The surface covered by this antibody Fv was a patch of helices and a short connecting loop on a protein containing the C-terminal domain of large ribosomal subunit protein bL12. Lysines and acidic residues lay there alongside leucines, a valine and glycines.

Target sequence: MQGGGDGGGAAAAEEKTAFDVVLVSGGPSKLTVVKIVKELTGLGLKEAKDLVDGAPKAVKEGVSKAEADDIVAKLKEAGAEVEVK

Starting design: VH: EVQLVESGGGLVQPGGSLRLSCAASGFTFSDYWMNWVRQAPGKGLEWVGEIRNKAFGGTTHYAESVKGRFTISRDDSKNSLYLQMNSLKTEDTAVYYCARPYLSSDGGGTWFGGLDPWGQGTTVTVSS VL: DIVMTQTPLSLSVTPGQPASISCKSSQSEDAHYLSLGLNWVLQKPGQSPQRLIYEASNRASGVPDRFSGSGSGTDFTLKISRVEAEDVGVYYCMQIYGLITFGQGTKLEIK

This is the structural model for those sequences.
């Protein structure tokens, strides 16, 4: 409860609050990655497939750390290579 | 119970205009993209267009046969989908259905599960 | 637009006999993704269309197991292992890979 993470100095005070999820590669089995990317981007199925084939590409921008981590977990489980920036 | 109810059909002359409504109930309308599909008398199904929800940009897409003449809109506060039809042609005579993308409780996607449910339809007749 | 071509357009079947409907897509490039968005829709006489099969082979809730979908690439098939009187209607394939398009429909009748 009390004592949460305010132990940083001036450098730690610059807390990043918005994160981008970048698909680096769709991996060897792209079907599930395309489904996830479609849900993330709002694109049609062909559009989502084109995005995955055109990696590296951002699939979500400006989200919280928690949301970014959830997206990364889903994409990695489906066999994708992903980065958070 | 999930329901879609179309209304606003009727008789209109070529070149005229008509606005269709689709009232949604039994689900969270703002979570769904929505579609219009039509069926000319004795003919097959023809997709008319879609509108995505706000979370996915609210964008619209149309069949080439209606592009520039028809406009799809939605009002999430009223759980309602609309089709504004302008410059109507006799070829636009059809039963018009609204249809929802399937989204199951176990996480089915908006596109992969097809369209379910469909409304009962409203009839538009374009005739001199 | 992706063109979906159904054969036959009309089918007359004795109750208890099998039925088979073909759907072929004009989309050859990246066609292996088409099955993700390949649907079958049934419109019974006087009714609104209803979802039957999704993702080429998955039955929608409440659809009897005598209905099965198969296929990949550009070629898809709907089979009914034993046709019943309640199966009469028009069957459409529908793709959602691109902008939604339907096949012409196959009218199934009992003889």
């Amino acid at each position: 409860m009390q004592g949460g993470g305010d132990g940083g100095g001036a450098a730690a005070a610059e807390e990043k609050t918005a994160f981008d999820v970048v698909l680096v590669s769709g991996g060897p089995s792209k079907l599930t990655v395309v489904k996830i990317v479609k849900e993330l981007t709002g694109l049609g199925l062909k559009e989502a497939k084109d995005l995955v084939d055109g990696a590296p590409k951002a699939v979500k921008e400006g989200v919280s750390k928690a949301e970014a981590d959830d997206i990364v977990a889903k994409l990695k489980e489906a066999g994708a290579e992903v980065e958070v920036k | 119970e999930v329901q879609l109810v179309e209304s606003g059909g009727g008789l209109v002359q070529p070149g005229g205009s008509l606005r269709l409504s689709c009232a949604a109930s039994g689900f969270t309308f703002s979570d769904y993209w929505m579609n219009w599909v039509r069926q000319a008398p004795g003919k097959g199904l023809e997709w008319v267009g879609e509108i995505r929800n706000k979370a996915f940009g609210g964008t619209t897409h149309y069949a080439e046969s209606v592009k520039g003449r028809f406009t799809i809109s939605r009002d999430d506060s009223k759980n309602s989908l609309y089709l504004q039809m302008n410059s109507l042609k006799t070829e636009d005579t059809a039963v018009y259905y609204c249809a929802r993308p399937y989204l199951s409780s176990d996480g089915g996607g908006t596109w992969f599960g097809g369209l379910d449910p469909w409304g009962q339809g409203t009839t538009v007749t374009v005739s001199s | 637009d992706i063109v979906m071509t159904q054969t036959p357009l009309s089918l007359s079947v004795t109750p208890g006999q099998p039925a088979s409907i073909s759907c072929k897509s004009s989309q050859s490039e990246d066609a292996h993704y088409l099955s993700l968005g390949l649907n079958w829709v049934l419109q019974k006489p006087g009714q609104s269309p209803q979802r039957l099969i999704y993702e080429a082979s998955n039955r929608a809730s409440g659809v009897p197991d005598r209905f099965s979908g198969s296929g990949s690439g550009t070629d898809f098939t709907l089979k009914i292992s034993r046709v019943e009187a309640e199966d009469v209607g028009v069957y459409y394939c529908m793709q959602i890979y691109g902008l939604i398009t339907f096949g012409q429909g196959t009218k199934l009748e009992i003889k």

All structures and binding effects described here were computed, and none was tested by experiment. Numbering runs sequentially along each chain, and binder residues are marked heavy-chain or light-chain.

In the starting model, salt bridges joined heavy-chain R52 to target E47, light-chain D30 to target K49, and light-chain E55 to target K35. Light-chain Y33, L36 and Y97 together covered target L31, V34 and L45, while heavy-chain F56, W111 and F112 lay along target K35, K38 and G42.

## Trial 1

Heavy-chain R to L at position 52 and light-chain Y to G at position 33 lowered predicted affinity, so the starting design remained the current lead. Leucine could not replace arginine's salt bridge to target E47, and glycine had no side chain to cover target L31, V34 and K49. Either loss may have mattered, but the variant could not be placed reliably on the target.

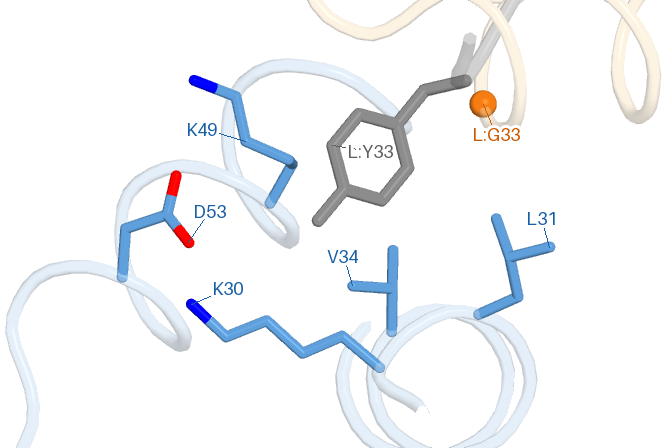
Light-chain Y to G at position 33, overlaid on the earlier pose, with the old side chain gray, the new residue orange and target residues including L31, V34 and K49 blue. In every panel, a dashed line is a polar contact in that particular model; the text counts only contacts that most of the models share.

## Trial 2

Heavy-chain W to Y at position 111 was expected to enhance affinity, and the variant became the current lead. In this CDR-H3 position, tryptophan had rested against target K38, whereas tyrosine met target E39. The smaller, more polar ring may have suited these charged surroundings better.

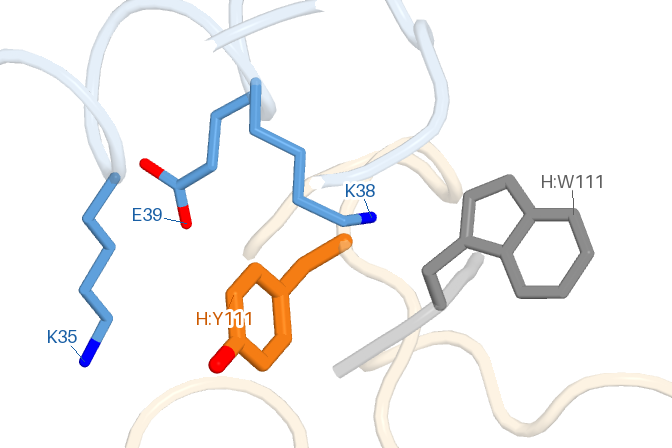
Heavy-chain W to Y at position 111 near target K35, K38 and E39, with the old binder overlaid on the new pose.

## Trial 3

Heavy-chain W to Y at position 33 and T to S at position 110, with light-chain Y to F at position 33, were inferior by the score and were dropped. Heavy-chain position 33 traded packing against target L43 and G44 for contact with G42, including a hydrogen bond to its backbone. Serine gave up threonine's packing against target E39 and G42. The phenylalanine kept tyrosine's partners, although its missing hydroxyl could also have contributed.

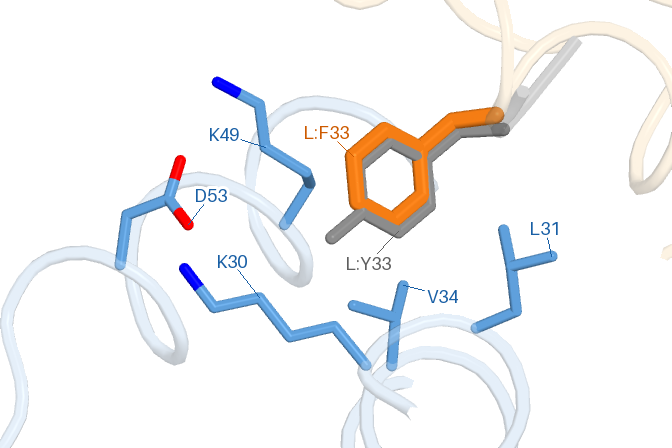
Light-chain Y to F at position 33 beside target K30, L31, V34 and K49.

## Trial 4

Heavy-chain F to N at position 56 and P to E at position 101, with light-chain Y to F at position 97, left predicted affinity about level and were not kept. Asparagine only grazed target T41 and G42, where the ring had packed, and heavy-chain position 101 had no stable partner either way. Light-chain F97 lost the backbone hydrogen bond to target K46 but reached K49. New contacts from heavy-chain Y111 to target K38 and heavy-chain F112 to target L45 may have compensated.

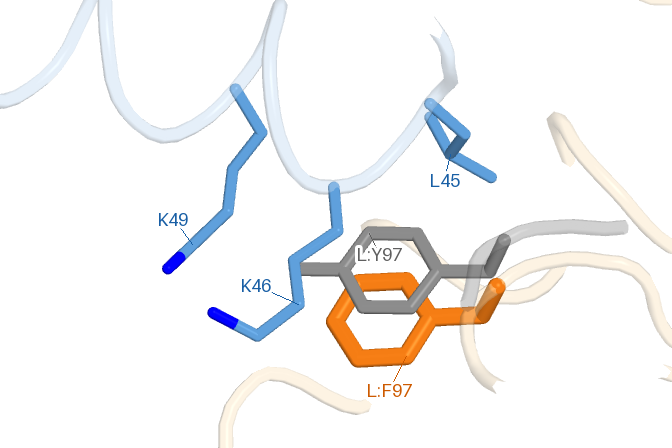
Light-chain Y to F at position 97 beside target L45, K46 and K49.

## Trial 5

With light-chain Y to F at both positions 33 and 97, predicted affinity fell steeply. The tyrosines had covered target K30, L31, V34, L45, K46 and K49, and the variant's binding geometry was uncertain. Only the hydroxyls had been removed, and the earlier contacts did not explain so large a drop.

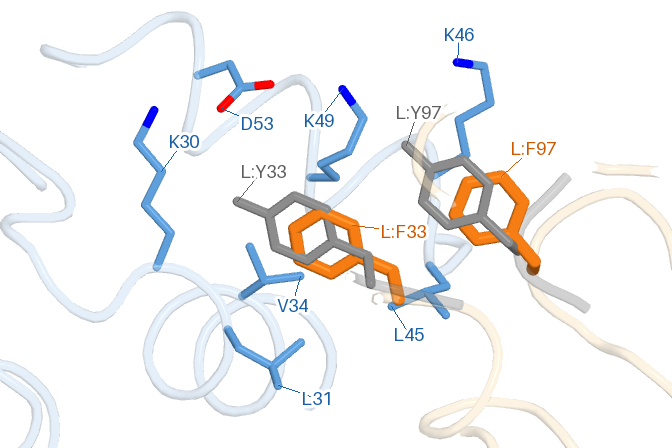
Light-chain Y to F at positions 33 and 97, with target L31, V34, L45, K46 and K49.

## Trial 6

Heavy-chain R to N at position 52 was expected to reduce affinity greatly. No dependable pose emerged, but asparagine is short and neutral and could not reproduce the salt bridge from CDR-H2 to target E47. Because this substitution came alone, it pointed directly to the arginine's importance.

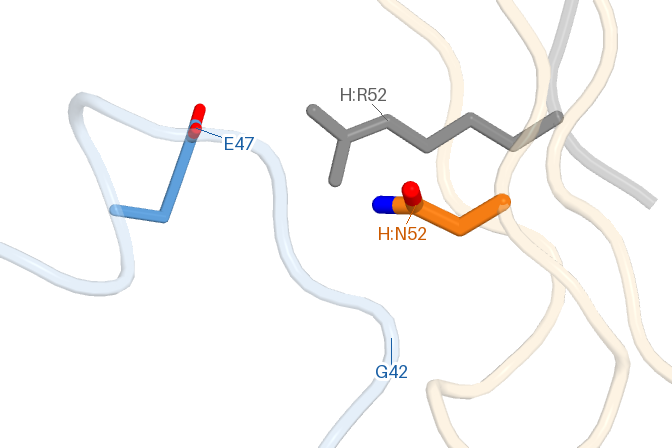
Heavy-chain R to N at position 52 near target G42 and E47.

## Trial 7

Heavy-chain Y to N at position 111 and G to L at position 113, with light-chain I to E at position 96, raised predicted affinity and were all carried forward. Asparagine kept the contact with target E39 and added a hydrogen bond to K38, which also bonded to the backbone of heavy-chain F112. The leucine only brushed target K38, and the glutamate, like isoleucine before it, hardly reached target L45. The new bonds plausibly outweighed the loss of packing between heavy-chain W33 and target G44, though no substitution was isolated.

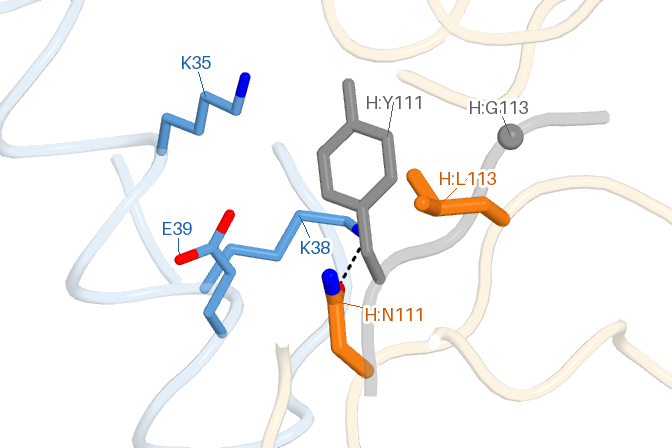
Heavy-chain Y to N at position 111 and G to L at position 113, with target K35, K38 and E39.

## Trial 8

Heavy-chain R to I at position 52, with light-chain D to L at position 30 and L to F at position 36, was far inferior to the current lead by the score. The pose was unresolved, but the charges that had paired with target E47 and K49 were gone. Phenylalanine may also have crowded the space that leucine had filled among target L31, K35 and L45.

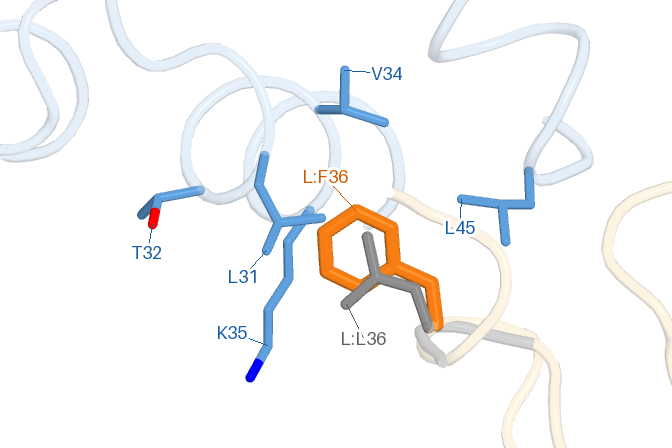
Light-chain L to F at position 36, overlaid on the earlier pose near target L31, K35 and L45.

## Trial 9

After heavy-chain R to G at position 52 and T to L at position 110, plus light-chain Y to R at position 33, predicted affinity fell sharply. The model gave no trustworthy placement. Threonine had made only glancing contact, so likelier causes were the missing bridge to target E47 and a new positive charge where tyrosine had met target K30 and K49.

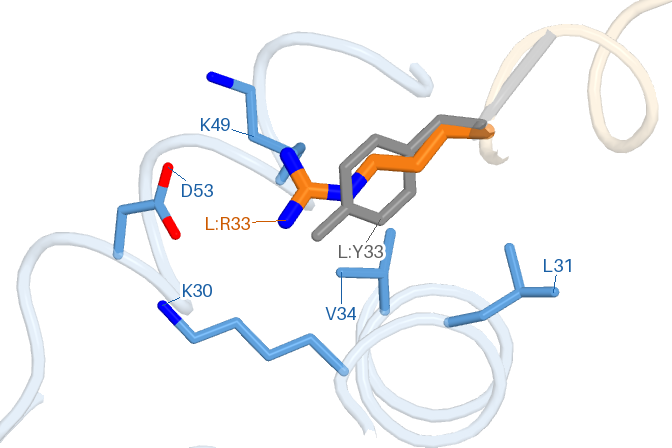
Light-chain Y to R at position 33, overlaid on the earlier pose near target K30, L31, V34 and K49.

## Trial 10

Light-chain D to E at position 30, H to I at position 32 and Y to K at position 33 were expected to reduce affinity substantially. These CDR-L1 substitutions left the pose in doubt. Histidine had scarcely met target L31, but the longer acid may have disturbed the bridge to target K49, and lysine may have been repelled by target K30 and K49.

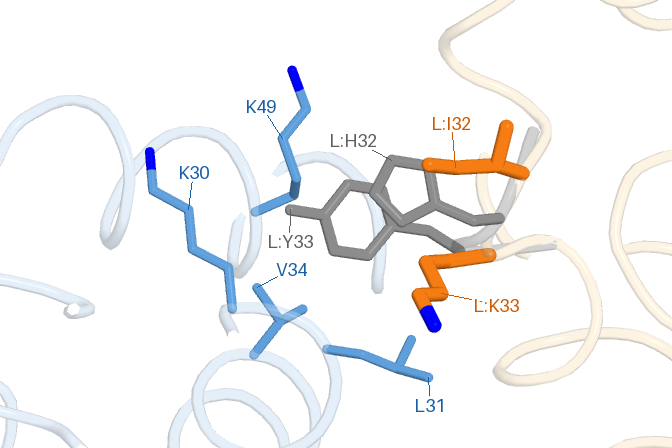
Light-chain H to I at position 32 and Y to K at position 33, overlaid on the earlier pose near target K30, L31 and K49.

## Trial 11

Light-chain H to E at position 32 and G to D at position 98 were superior by the score, and this variant became the current lead. Glutamate, like histidine, only skimmed target L31, while aspartate gave CDR-L3 a new contact with target K46. Added negative charge probably suited this lysine-rich surface, although no new salt bridge appeared and the two contributions could not be separated.

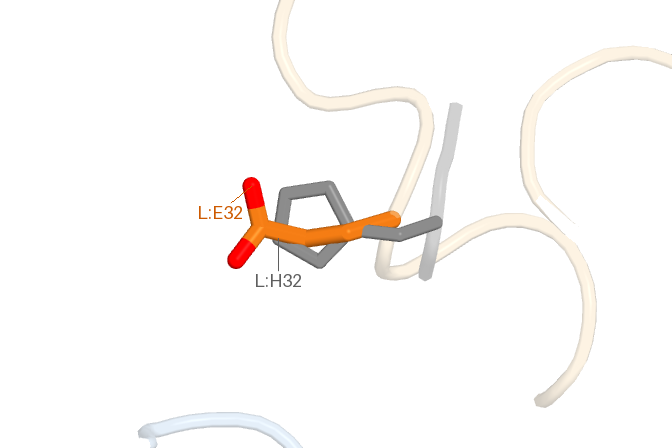
Light-chain H to E at position 32, with no target residue close enough to be drawn.

## Trial 12

Heavy-chain W to F at position 33 and F to I at position 56, with light-chain E to G at position 32, lowered predicted affinity. Isoleucine only grazed target G42 and L43, where the flat ring had packed, and light-chain Y33 lost target K30. The other two positions touched the target lightly before and after. Looser packing, and perhaps the lost acid, could explain the decline.

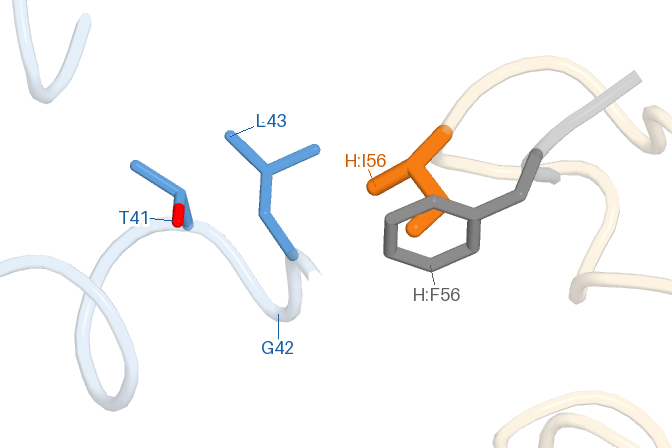
Heavy-chain F to I at position 56 beside target T41, G42 and L43.

## Trial 13

Heavy-chain F to W at position 112, with light-chain G to N at position 37 and E to D at position 55, was inferior by the score. Tryptophan kept the backbone bond to target K38 and added a hydrogen bond to G42, asparagine settled against target L45, and heavy-chain T110 gained a backbone bond to target E39. However, the shorter aspartate lost the salt bridge to target K35, which may have outweighed those gains.

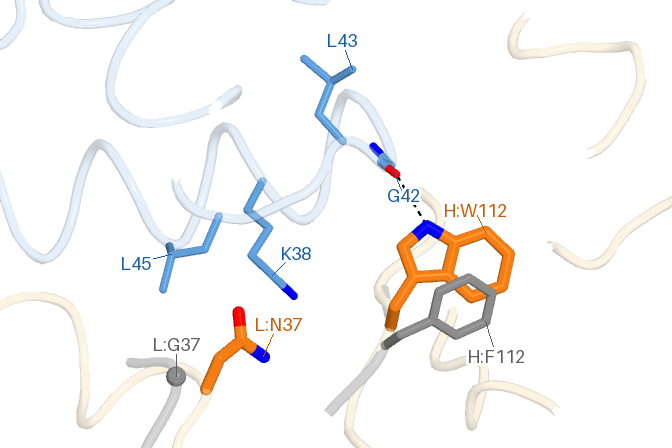
Heavy-chain F to W at position 112 and light-chain G to N at position 37, with target K38, G42, L43 and L45.

## Trial 14

Heavy-chain F to Y at position 56 and N to Y at position 111, with light-chain Y to L at position 33, roughly tied with the current lead by the score and were not adopted. Heavy-chain Y56 added a hydrogen bond to the backbone of target T41, while heavy-chain Y111 lost the one to target K38, possibly an even exchange. Leucine kept tyrosine's packing partners, suggesting that an aliphatic side chain could serve there.

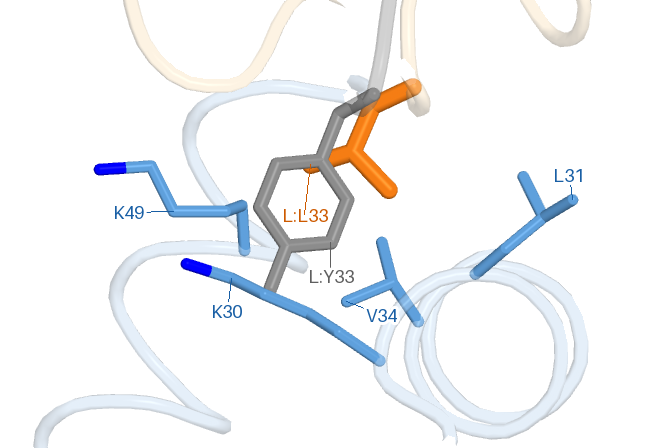
Light-chain Y to L at position 33 beside target K30, L31, V34 and K49.

## Trial 15

Light-chain Y to R at position 97 caused a large fall in predicted affinity. Arginine preserved the contact with target L45 and the backbone hydrogen bond to K46, but no longer packed against that lysine. Losing the ring while bringing positive charge near target K46 and K49 was the likely cost.

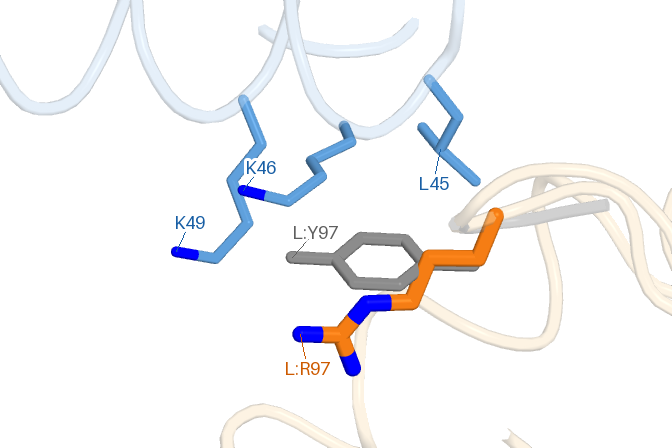
Light-chain Y to R at position 97 beside target L45, K46 and K49.

## Trial 16

Heavy-chain R to Q at position 52 and light-chain L to I at position 36 were far inferior by the score. Isoleucine retained target L31, K35 and L45, but neutral glutamine lost the bridge to target E47. The binder shifted, giving up the hydrogen bond from heavy-chain N111 to target K38 and packing against target L43 and K30. This was consistent with arginine anchoring the pose.

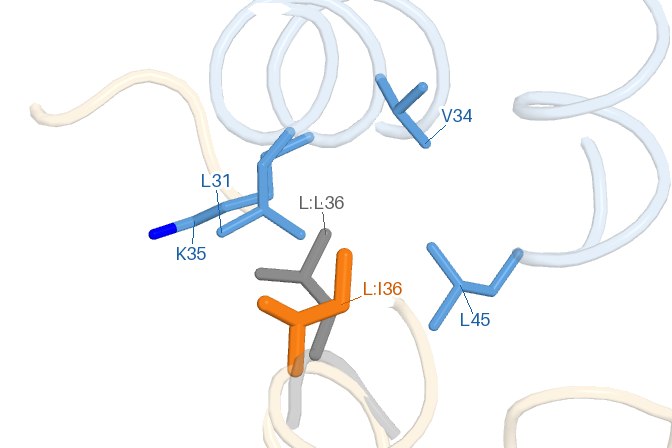
Light-chain L to I at position 36 among target L31, V34, K35 and L45.

## Trial 17

Heavy-chain W to Q at position 33 and N to Y at position 111, with light-chain D to Q at position 98, were expected to reduce affinity. Heavy-chain Q33 lost tryptophan's light contacts, and the tyrosine lay against target K35 and I36. The hydrogen bonds from heavy-chain positions 111 and 112 to target K38 disappeared, a plausible part of the cost. Light-chain Q98 still met target K46, but without a complementary charge.

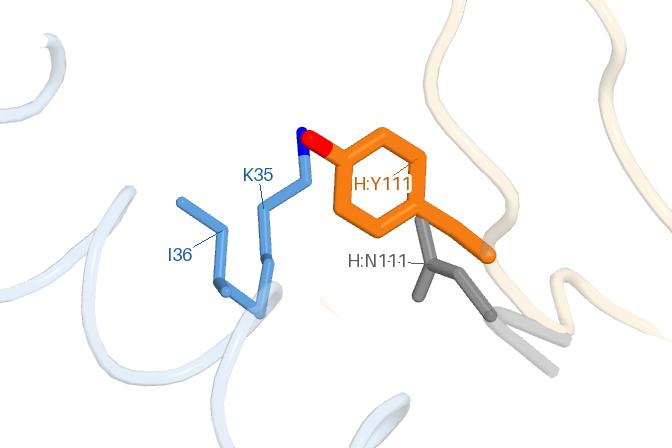
Heavy-chain N to Y at position 111 near target K35 and I36, with the old binder overlaid on the new pose.

## What the predictions favored

The best design came from trial 11 and was far superior to the start by the score. It carried heavy-chain N111 and L113 and light-chain E32, E96 and D98.

Final design: VH: EVQLVESGGGLVQPGGSLRLSCAASGFTFSDYWMNWVRQAPGKGLEWVGEIRNKAFGGTTHYAESVKGRFTISRDDSKNSLYLQMNSLKTEDTAVYYCARPYLSSDGGGTNFLGLDPWGQGTTVTVSS VL: DIVMTQTPLSLSVTPGQPASISCKSSQSEDAEYLSLGLNWVLQKPGQSPQRLIYEASNRASGVPDRFSGSGSGTDFTLKISRVEAEDVGVYYCMQEYDLITFGQGTKLEIK

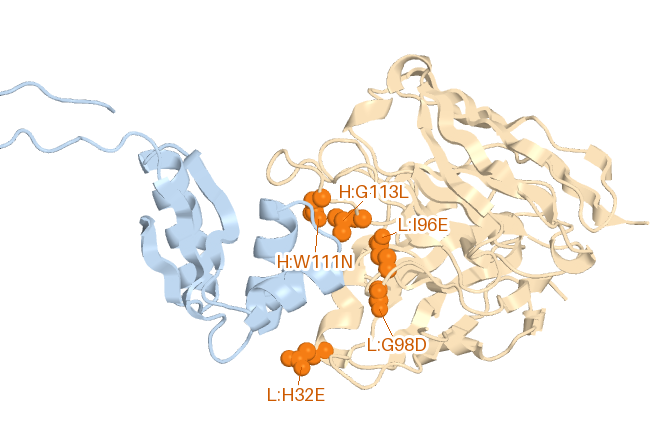
The final complex, with the target pale blue, the binder pale orange and side chains that differ from the start as orange spheres.

The predictions favored a binder that matched the target's charges. The clearest preference was heavy-chain R52 opposite target E47, since every variant replacing it fared worse. Toward the lysines, the best design presented acids: light-chain D30, E55 and D98 faced target K49, K35 and K46, respectively, though none was tested alone.

For packing, the predictions favored light-chain Y33, L36 and Y97 over target L31, V34 and L45, with leucine tolerated at light-chain position 33 in one combination. An aromatic ring at heavy-chain position 56 suited the loop at target G42 and L43. Small, polar heavy-chain N111 and the backbone of heavy-chain F112 supplied hydrogen bonds to target K38.

The predictions argued against positive charge at light-chain positions 33 and 97, against removing both of those tyrosine hydroxyls together, and, less firmly, against shortening light-chain E55, even when new contacts appeared elsewhere.